Osmotically-inducible lipoprotein E from Enterobacterales poses a mixed chemical problem. The site considered here sets aromatic and aliphatic side chains among charged residues and exposed backbone, so a binder must cover greasy surface without leaving polar groups buried and unpaired. Everything said here about structure and binding comes from computed models, with nothing measured.

Target sequence: MRYTPFIIVPLLSACSFSFMKFDNDPLVQATYATNATKSSVIAAGGKPDSEMNVPEINGTCINYTLKKDAETMPFYVAFDENGNRKHYGYISCQQARAKGVFSQ

Starting nanobody sequence: QVQLQESGGGLVQAGGSLRLSCAASGNIFEIIFAGWYRQAPGKERELVAGIPGFDTAEYADSVKGRFTISRDNAKNTVYLQMNSLKPEDTAVYYCAVRAIPPGSGGGQYYYWGQGTQVTVSS

Residues are numbered sequentially along each chain, without an antibody numbering scheme. Each mutant is made from, and compared with, the working design, meaning the best one so far.

## Mutant 1

Changing proline 52 to glutamate and phenylalanine 54 to tryptophan, both in CDR2, is predicted to be damaging. Originally, Pro52 rests against target Phe19 and Tyr90, while Phe54 lies on target His87 and Tyr88 and pairs with the latter's backbone. The mutant has no reliable pose. Charge beside aromatic rings or extra bulk could be responsible.

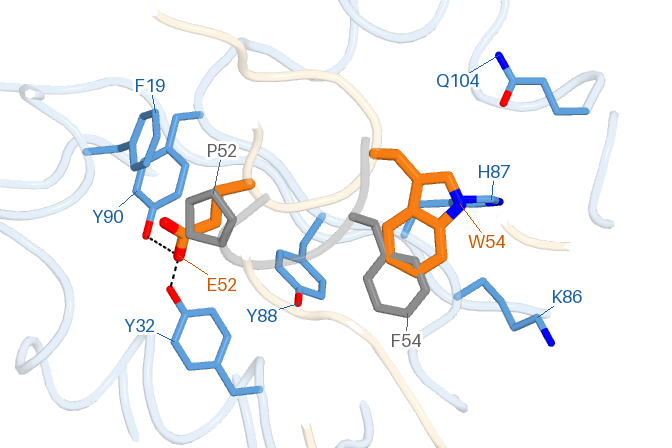
Proline 52 to glutamate and phenylalanine 54 to tryptophan, with old side chains gray, new ones orange, and target residues including Phe19, His87, Tyr88 and Tyr90 blue. Here and below, any dashes link polar atoms that lie close in one sampled model; some don't hold up in repeat predictions, and the text doesn't count them.

## Mutant 2

With isoleucine 32 to threonine in CDR1 and threonine 56 to asparagine in CDR2, the binder ranks far worse. Ile32 normally touches target Tyr32, and Thr56 meets target Tyr90 and Ile91, hydrogen bonding to the Tyr90 backbone. Both substitutions remove nonpolar surface, a possible cause, but the mutant cannot be placed confidently.

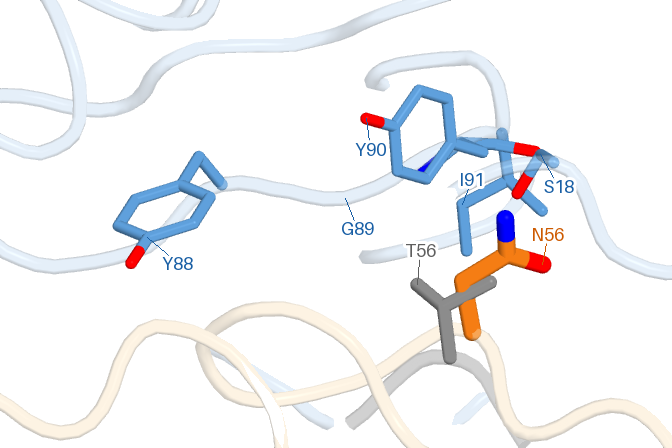
Threonine 56 to asparagine, overlaid on the earlier pose near target Tyr90 and Ile91.

## Mutant 3

Proline 52 to alanine is expected to enhance affinity. Alanine keeps the contacts with target Phe19 and Tyr90, and binder Glu30 gains one with target Thr34. A methyl group apparently suffices here, and removing the proline ring may let CDR2 settle more comfortably. This becomes the working design.

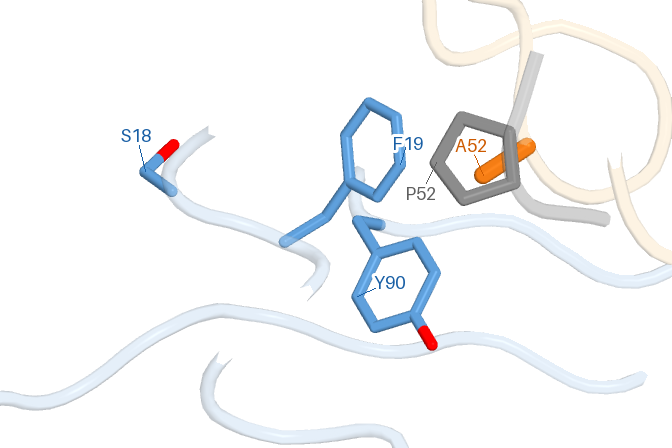
Proline 52 to alanine beside target Ser18, Phe19 and Tyr90.

## Mutant 4

Phenylalanine 29 to leucine in CDR1, combined with phenylalanine 54 to leucine, ranks worse. Position 29 has no stable target contact in either form. Leu54 still reaches target His87 but loses both the packing and the backbone hydrogen bond with Tyr88. Neither substitution can be blamed alone.

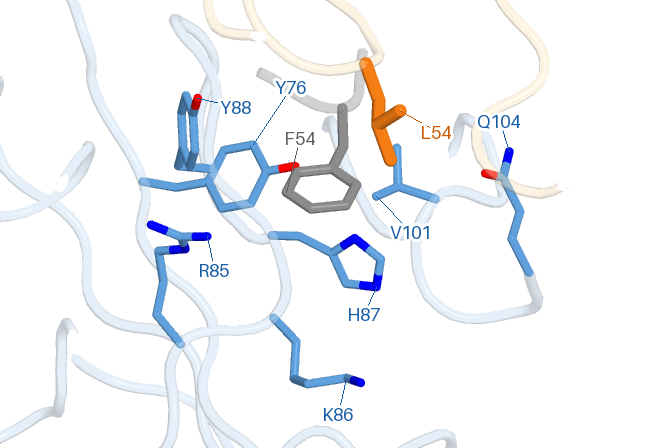
Phenylalanine 54 to leucine near target His87 and Tyr88.

## Mutant 5

Glycine 50 to glutamate in CDR2 is expected to reduce affinity. Glycine only grazes target Phe17 and Phe19, whereas glutamate presses against Phe17. Binder Thr56 gains contact with target Phe19, but binder Glu58 stops packing against target Ser18. A carboxylate probably sheds water at too high a cost in this aromatic setting.

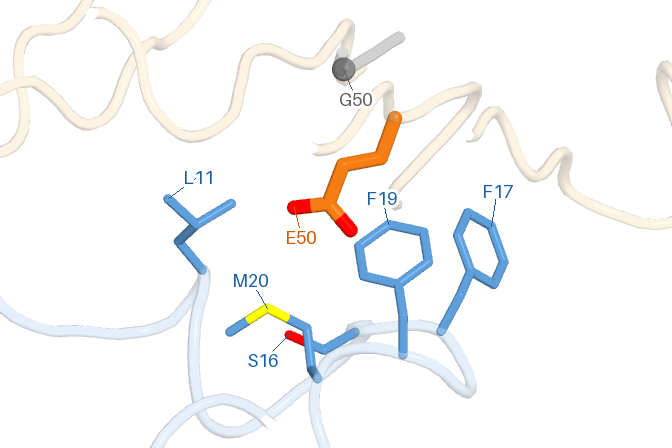
Glycine 50 to glutamate near target Phe17, Phe19 and Met20.

## Mutant 6

Two CDR3 substitutions, arginine 98 to lysine and tyrosine 110 to aspartate, are together predicted to be advantageous. Position 98 trades a salt bridge with target Asp23 for contact with target Leu12, and position 110, previously without a steady partner, meets target Leu11. Charged residues touching leucines do not readily explain the gain. Both substitutions are carried forward.

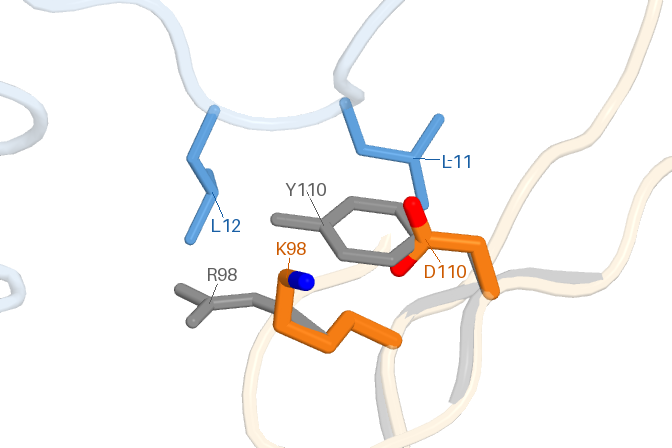
Arginine 98 to lysine and tyrosine 110 to aspartate near target Leu11 and Leu12, with the old binder overlaid on the new pose.

## Mutant 7

A mutant carrying glycine 53 to serine in CDR2 and aspartate 110 to glutamine is predicted to bind worse. Where glycine hardly reaches target Tyr88, serine hydrogen bonds to its backbone, but binder Phe54 loses its own bond and packing there. Gln110 leaves target Leu11, while binder Lys98 pairs with target Asp23. A new hydrogen bond may simply displace an existing one.

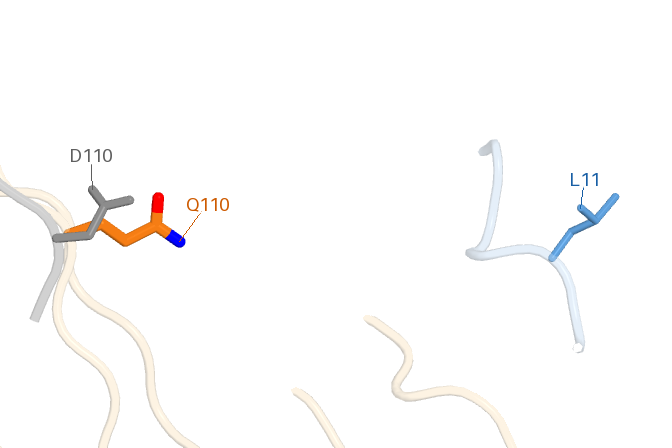
Aspartate 110 to glutamine, shown with target Leu11.

## Mutant 8

Phenylalanine 33 to isoleucine in CDR1 ranks worse. The ring contacts target Leu11, Leu12, Phe19 and Met20, while isoleucine only brushes Phe19, Asp23 and Tyr32. Being hydrophobic seems insufficient, as the shorter, branched side chain probably cannot fill the same space.

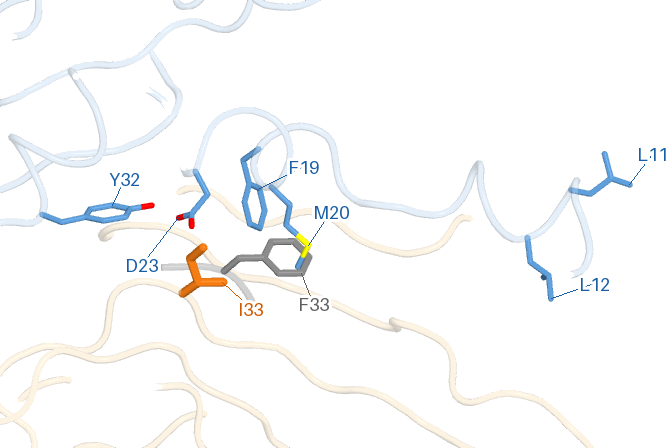
Phenylalanine 33 to isoleucine among target Leu11, Leu12, Phe19 and Met20.

## Mutant 9

Pairing threonine 56 to asparagine with aspartate 110 to tyrosine is expected to reduce affinity. Asn56 preserves the packing and hydrogen bond with target Tyr90, while Tyr110 loses touch with target Leu11. The pose shifts: binder Phe54 releases target Tyr88, and binder Asp55 loses its hydrogen bond to target Tyr76. Gains elsewhere, including a salt bridge to target Asp23, apparently do not compensate.

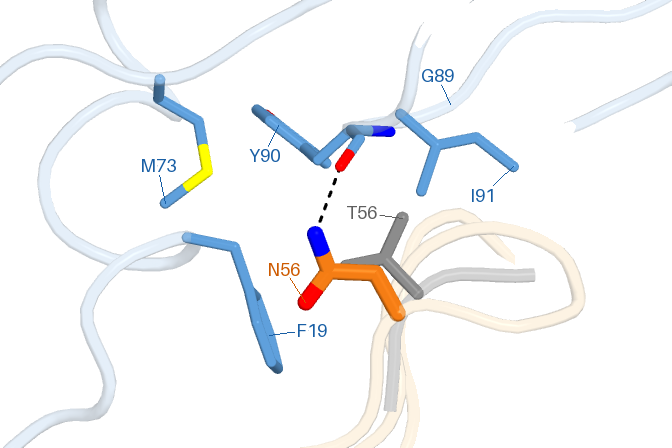
Threonine 56 to asparagine near target Gly89, Tyr90 and Ile91.

## Mutant 10

Phenylalanine 33 to arginine, with glutamate 58 to phenylalanine in CDR2, is predicted to be damaging. Arg33 keeps target Phe19, reaches Phe6 and forms a salt bridge with Asp23, but gives up Leu11, Leu12 and Met20. Phe58 still covers target Phe17 and Phe19 but cannot make glutamate's hydrogen bonds to Ser18. Either loss could matter.

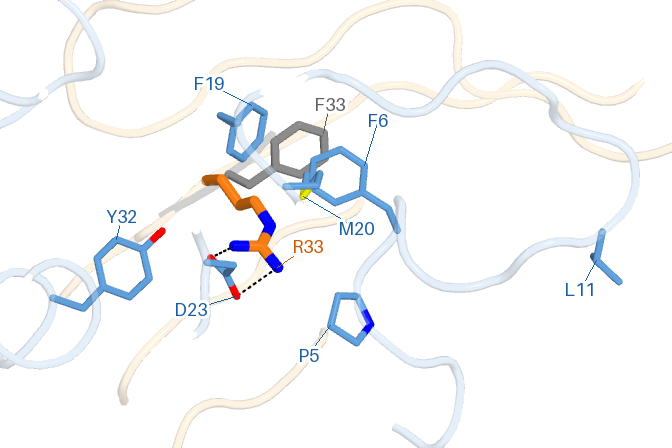
Phenylalanine 33 to arginine near target Phe6, Phe19, Met20 and Asp23.

## Mutant 11

Phenylalanine 54 to glycine is predicted to be tolerated, ranking about the same. Its contacts with target His87 and Tyr88 disappear, while binder Glu58 gains a hydrogen bond to the target Phe19 backbone, which may compensate. The ring therefore looks dispensable, a caution against blaming earlier results solely on its lost contacts. The working design keeps Phe54.

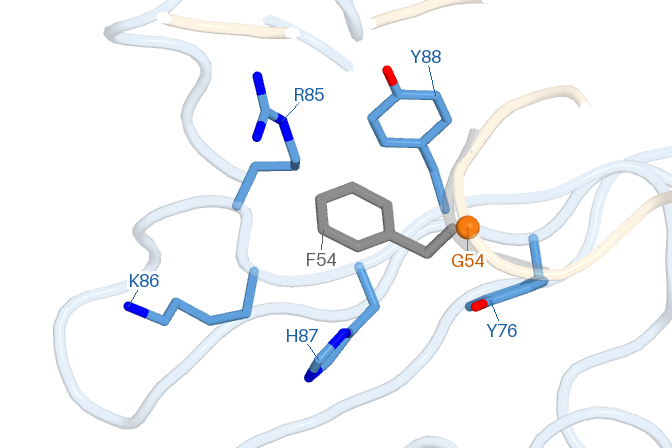
Phenylalanine 54 to glycine beside target His87 and Tyr88.

## Mutant 12

Combining glutamate 58 to proline with aspartate 110 to glutamate ranks far worse. Glu58 normally spans target Phe17 to Phe19 and hydrogen bonds to Ser18, while Asp110 touches target Leu11. No dependable pose emerges for the mutant. Proline, which removes the carboxylate and constrains the backbone, is the likelier culprit, though it is not tested alone.

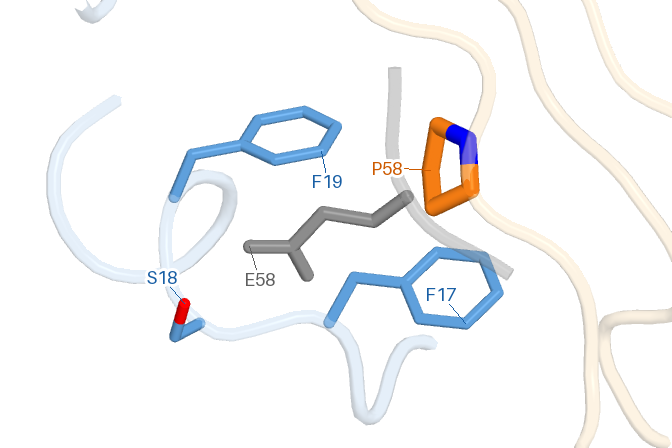
Glutamate 58 to proline beside target Phe17, Ser18 and Phe19.

## Mutant 13

Tyrosine 59 to phenylalanine in CDR2 and aspartate 110 to alanine leave predicted affinity about unchanged. Either ring at 59 only skims target Phe17. Ala110 retains contact with target Leu11, and binder Lys98 pairs with target Asp23. The charge at 110 thus seems unnecessary. Neither substitution is kept.

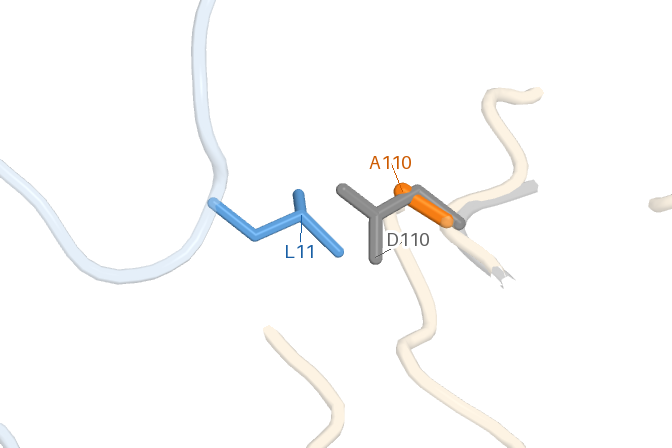
Aspartate 110 to alanine beside target Leu11.

## Mutant 14

With alanine 99 to valine and aspartate 110 to tyrosine, the nanobody is predicted to bind better. Neither new CDR3 residue holds a target contact, and the one from 110 to target Leu11 is lost. Elsewhere, binder Lys98 forms a salt bridge with target Asp23, the binder Gly103 backbone hydrogen bonds to target Thr34, and binder Glu30 meets target Tyr88. An indirect effect on loop shape is plausible. This becomes the working design, restoring the original Tyr110.

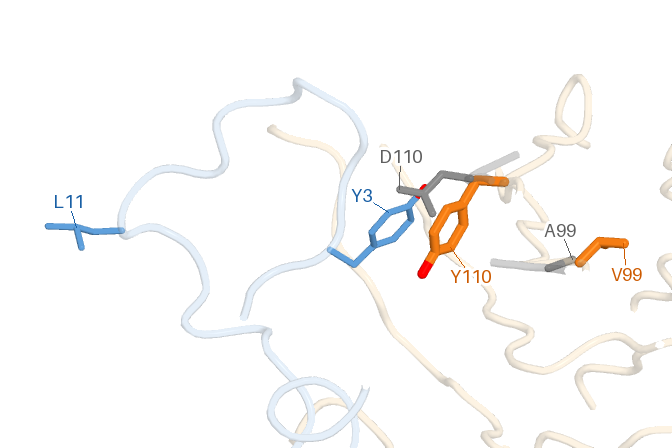
Alanine 99 to valine and aspartate 110 to tyrosine, shown with target Tyr3 and Leu11.

## Mutant 15

Phenylalanine 33 to leucine plus glycine 53 to leucine is expected to reduce affinity greatly. Leu33 keeps target Phe19 but exchanges Met20 for Asp23, a poorer partner for a hydrocarbon. Leu53 leans on target Tyr88, which loses its backbone bond with binder Phe54 and its packing with binder Glu30. The bond to target Thr34 also goes. Underfilling at 33 and crowding at 53 may both contribute.

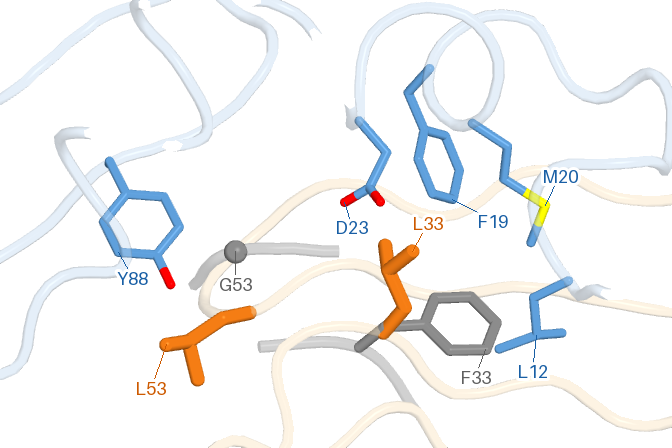
Phenylalanine 33 to leucine and glycine 53 to leucine near target Phe19, Met20, Asp23 and Tyr88.

## Mutant 16

The mutant with isoleucine 32 to tyrosine and tyrosine 110 to phenylalanine ranks far worse. The binder's new ring at 32 keeps contact with target Tyr32 and adds target Tyr88, while position 110 remains without a steady partner. These contacts do not explain the drop.

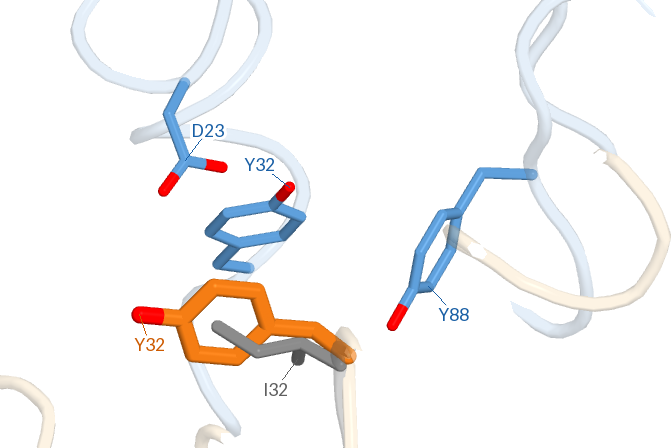
Isoleucine 32 to tyrosine near target Asp23, Tyr32 and Tyr88.

## Mutant 17

Alanine 52 to isoleucine, together with tyrosine 110 to tryptophan, is predicted to be severely damaging. Ile52 touches target Phe19 and Tyr90 just as alanine does, and Trp110, like tyrosine, makes no lasting contact. Tight space at 52 would fit the results with proline and glutamate too, although tryptophan's part is unresolved.

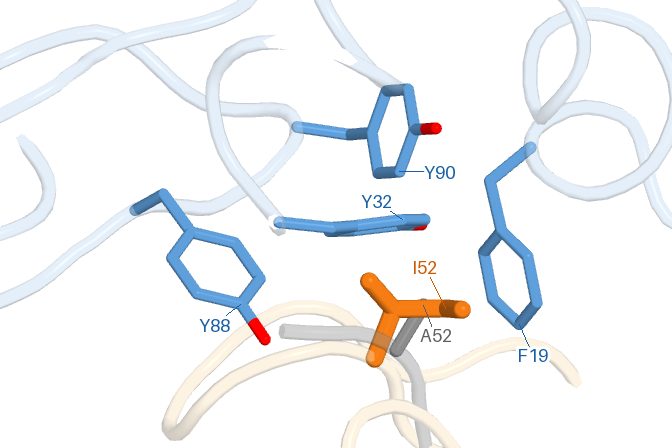
Alanine 52 to isoleucine beside target Phe19 and Tyr90.

## Mutant 18

After glutamate 58 to leucine, the nanobody is predicted to bind far worse. Leucine maintains contact with target Phe17 and Phe19 but loses Ser18 and the hydrogen bonds to the Ser18 and Phe19 backbone. This single substitution suggests that the carboxylate matters because it satisfies backbone amides, which a hydrocarbon cannot do.

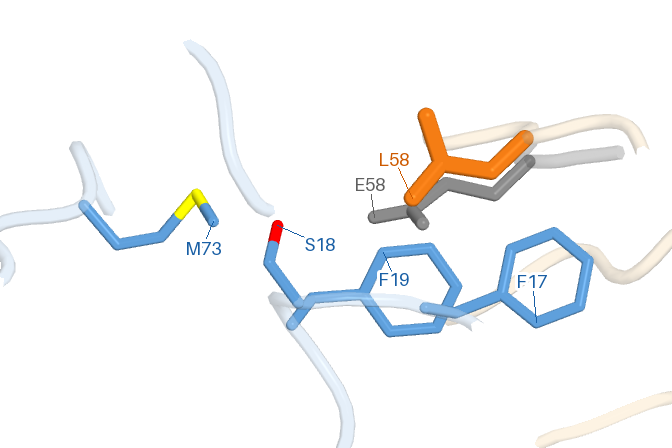
Glutamate 58 to leucine near target Phe17, Ser18, Phe19 and Met73.

## What this target wants

The best design overall is mutant 14, which ranks far better than the start and has a confidently predicted interface. It carries proline 52 to alanine, arginine 98 to lysine and alanine 99 to valine.

Final sequence: QVQLQESGGGLVQAGGSLRLSCAASGNIFEIIFAGWYRQAPGKERELVAGIAGFDTAEYADSVKGRFTISRDNAKNTVYLQMNSLKPEDTAVYYCAVKVIPPGSGGGQYYYWGQGTQVTVSS

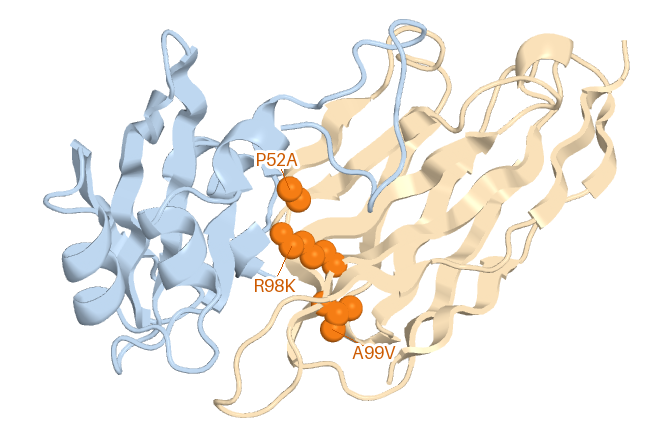
The final complex, with the target pale blue, the binder pale orange and side chains that differ from the start as orange spheres.

The predictions favor a binder that serves both the side chains and the backbone of target Phe17 to Met20. Single substitutions support glutamate at binder position 58 for hydrogen bonding, phenylalanine at 33 for hydrophobic packing, a small alanine at 52, and glycine over glutamate at 50.

Evidence from paired substitutions is less certain. It favors binder Ile32 against target Tyr32, binder Thr56 against target Tyr90, glycine at 53, and a CDR3 containing Lys98 and Val99, with the lysine paired to target Asp23. The binder's Phe54 ring appears optional despite its contacts.

The models argue against bulk at 52 and 53, acidic residues at 50 and 52, and hydrophobic replacements for Glu58. On this surface, an added contact is no guarantee of better predicted binding.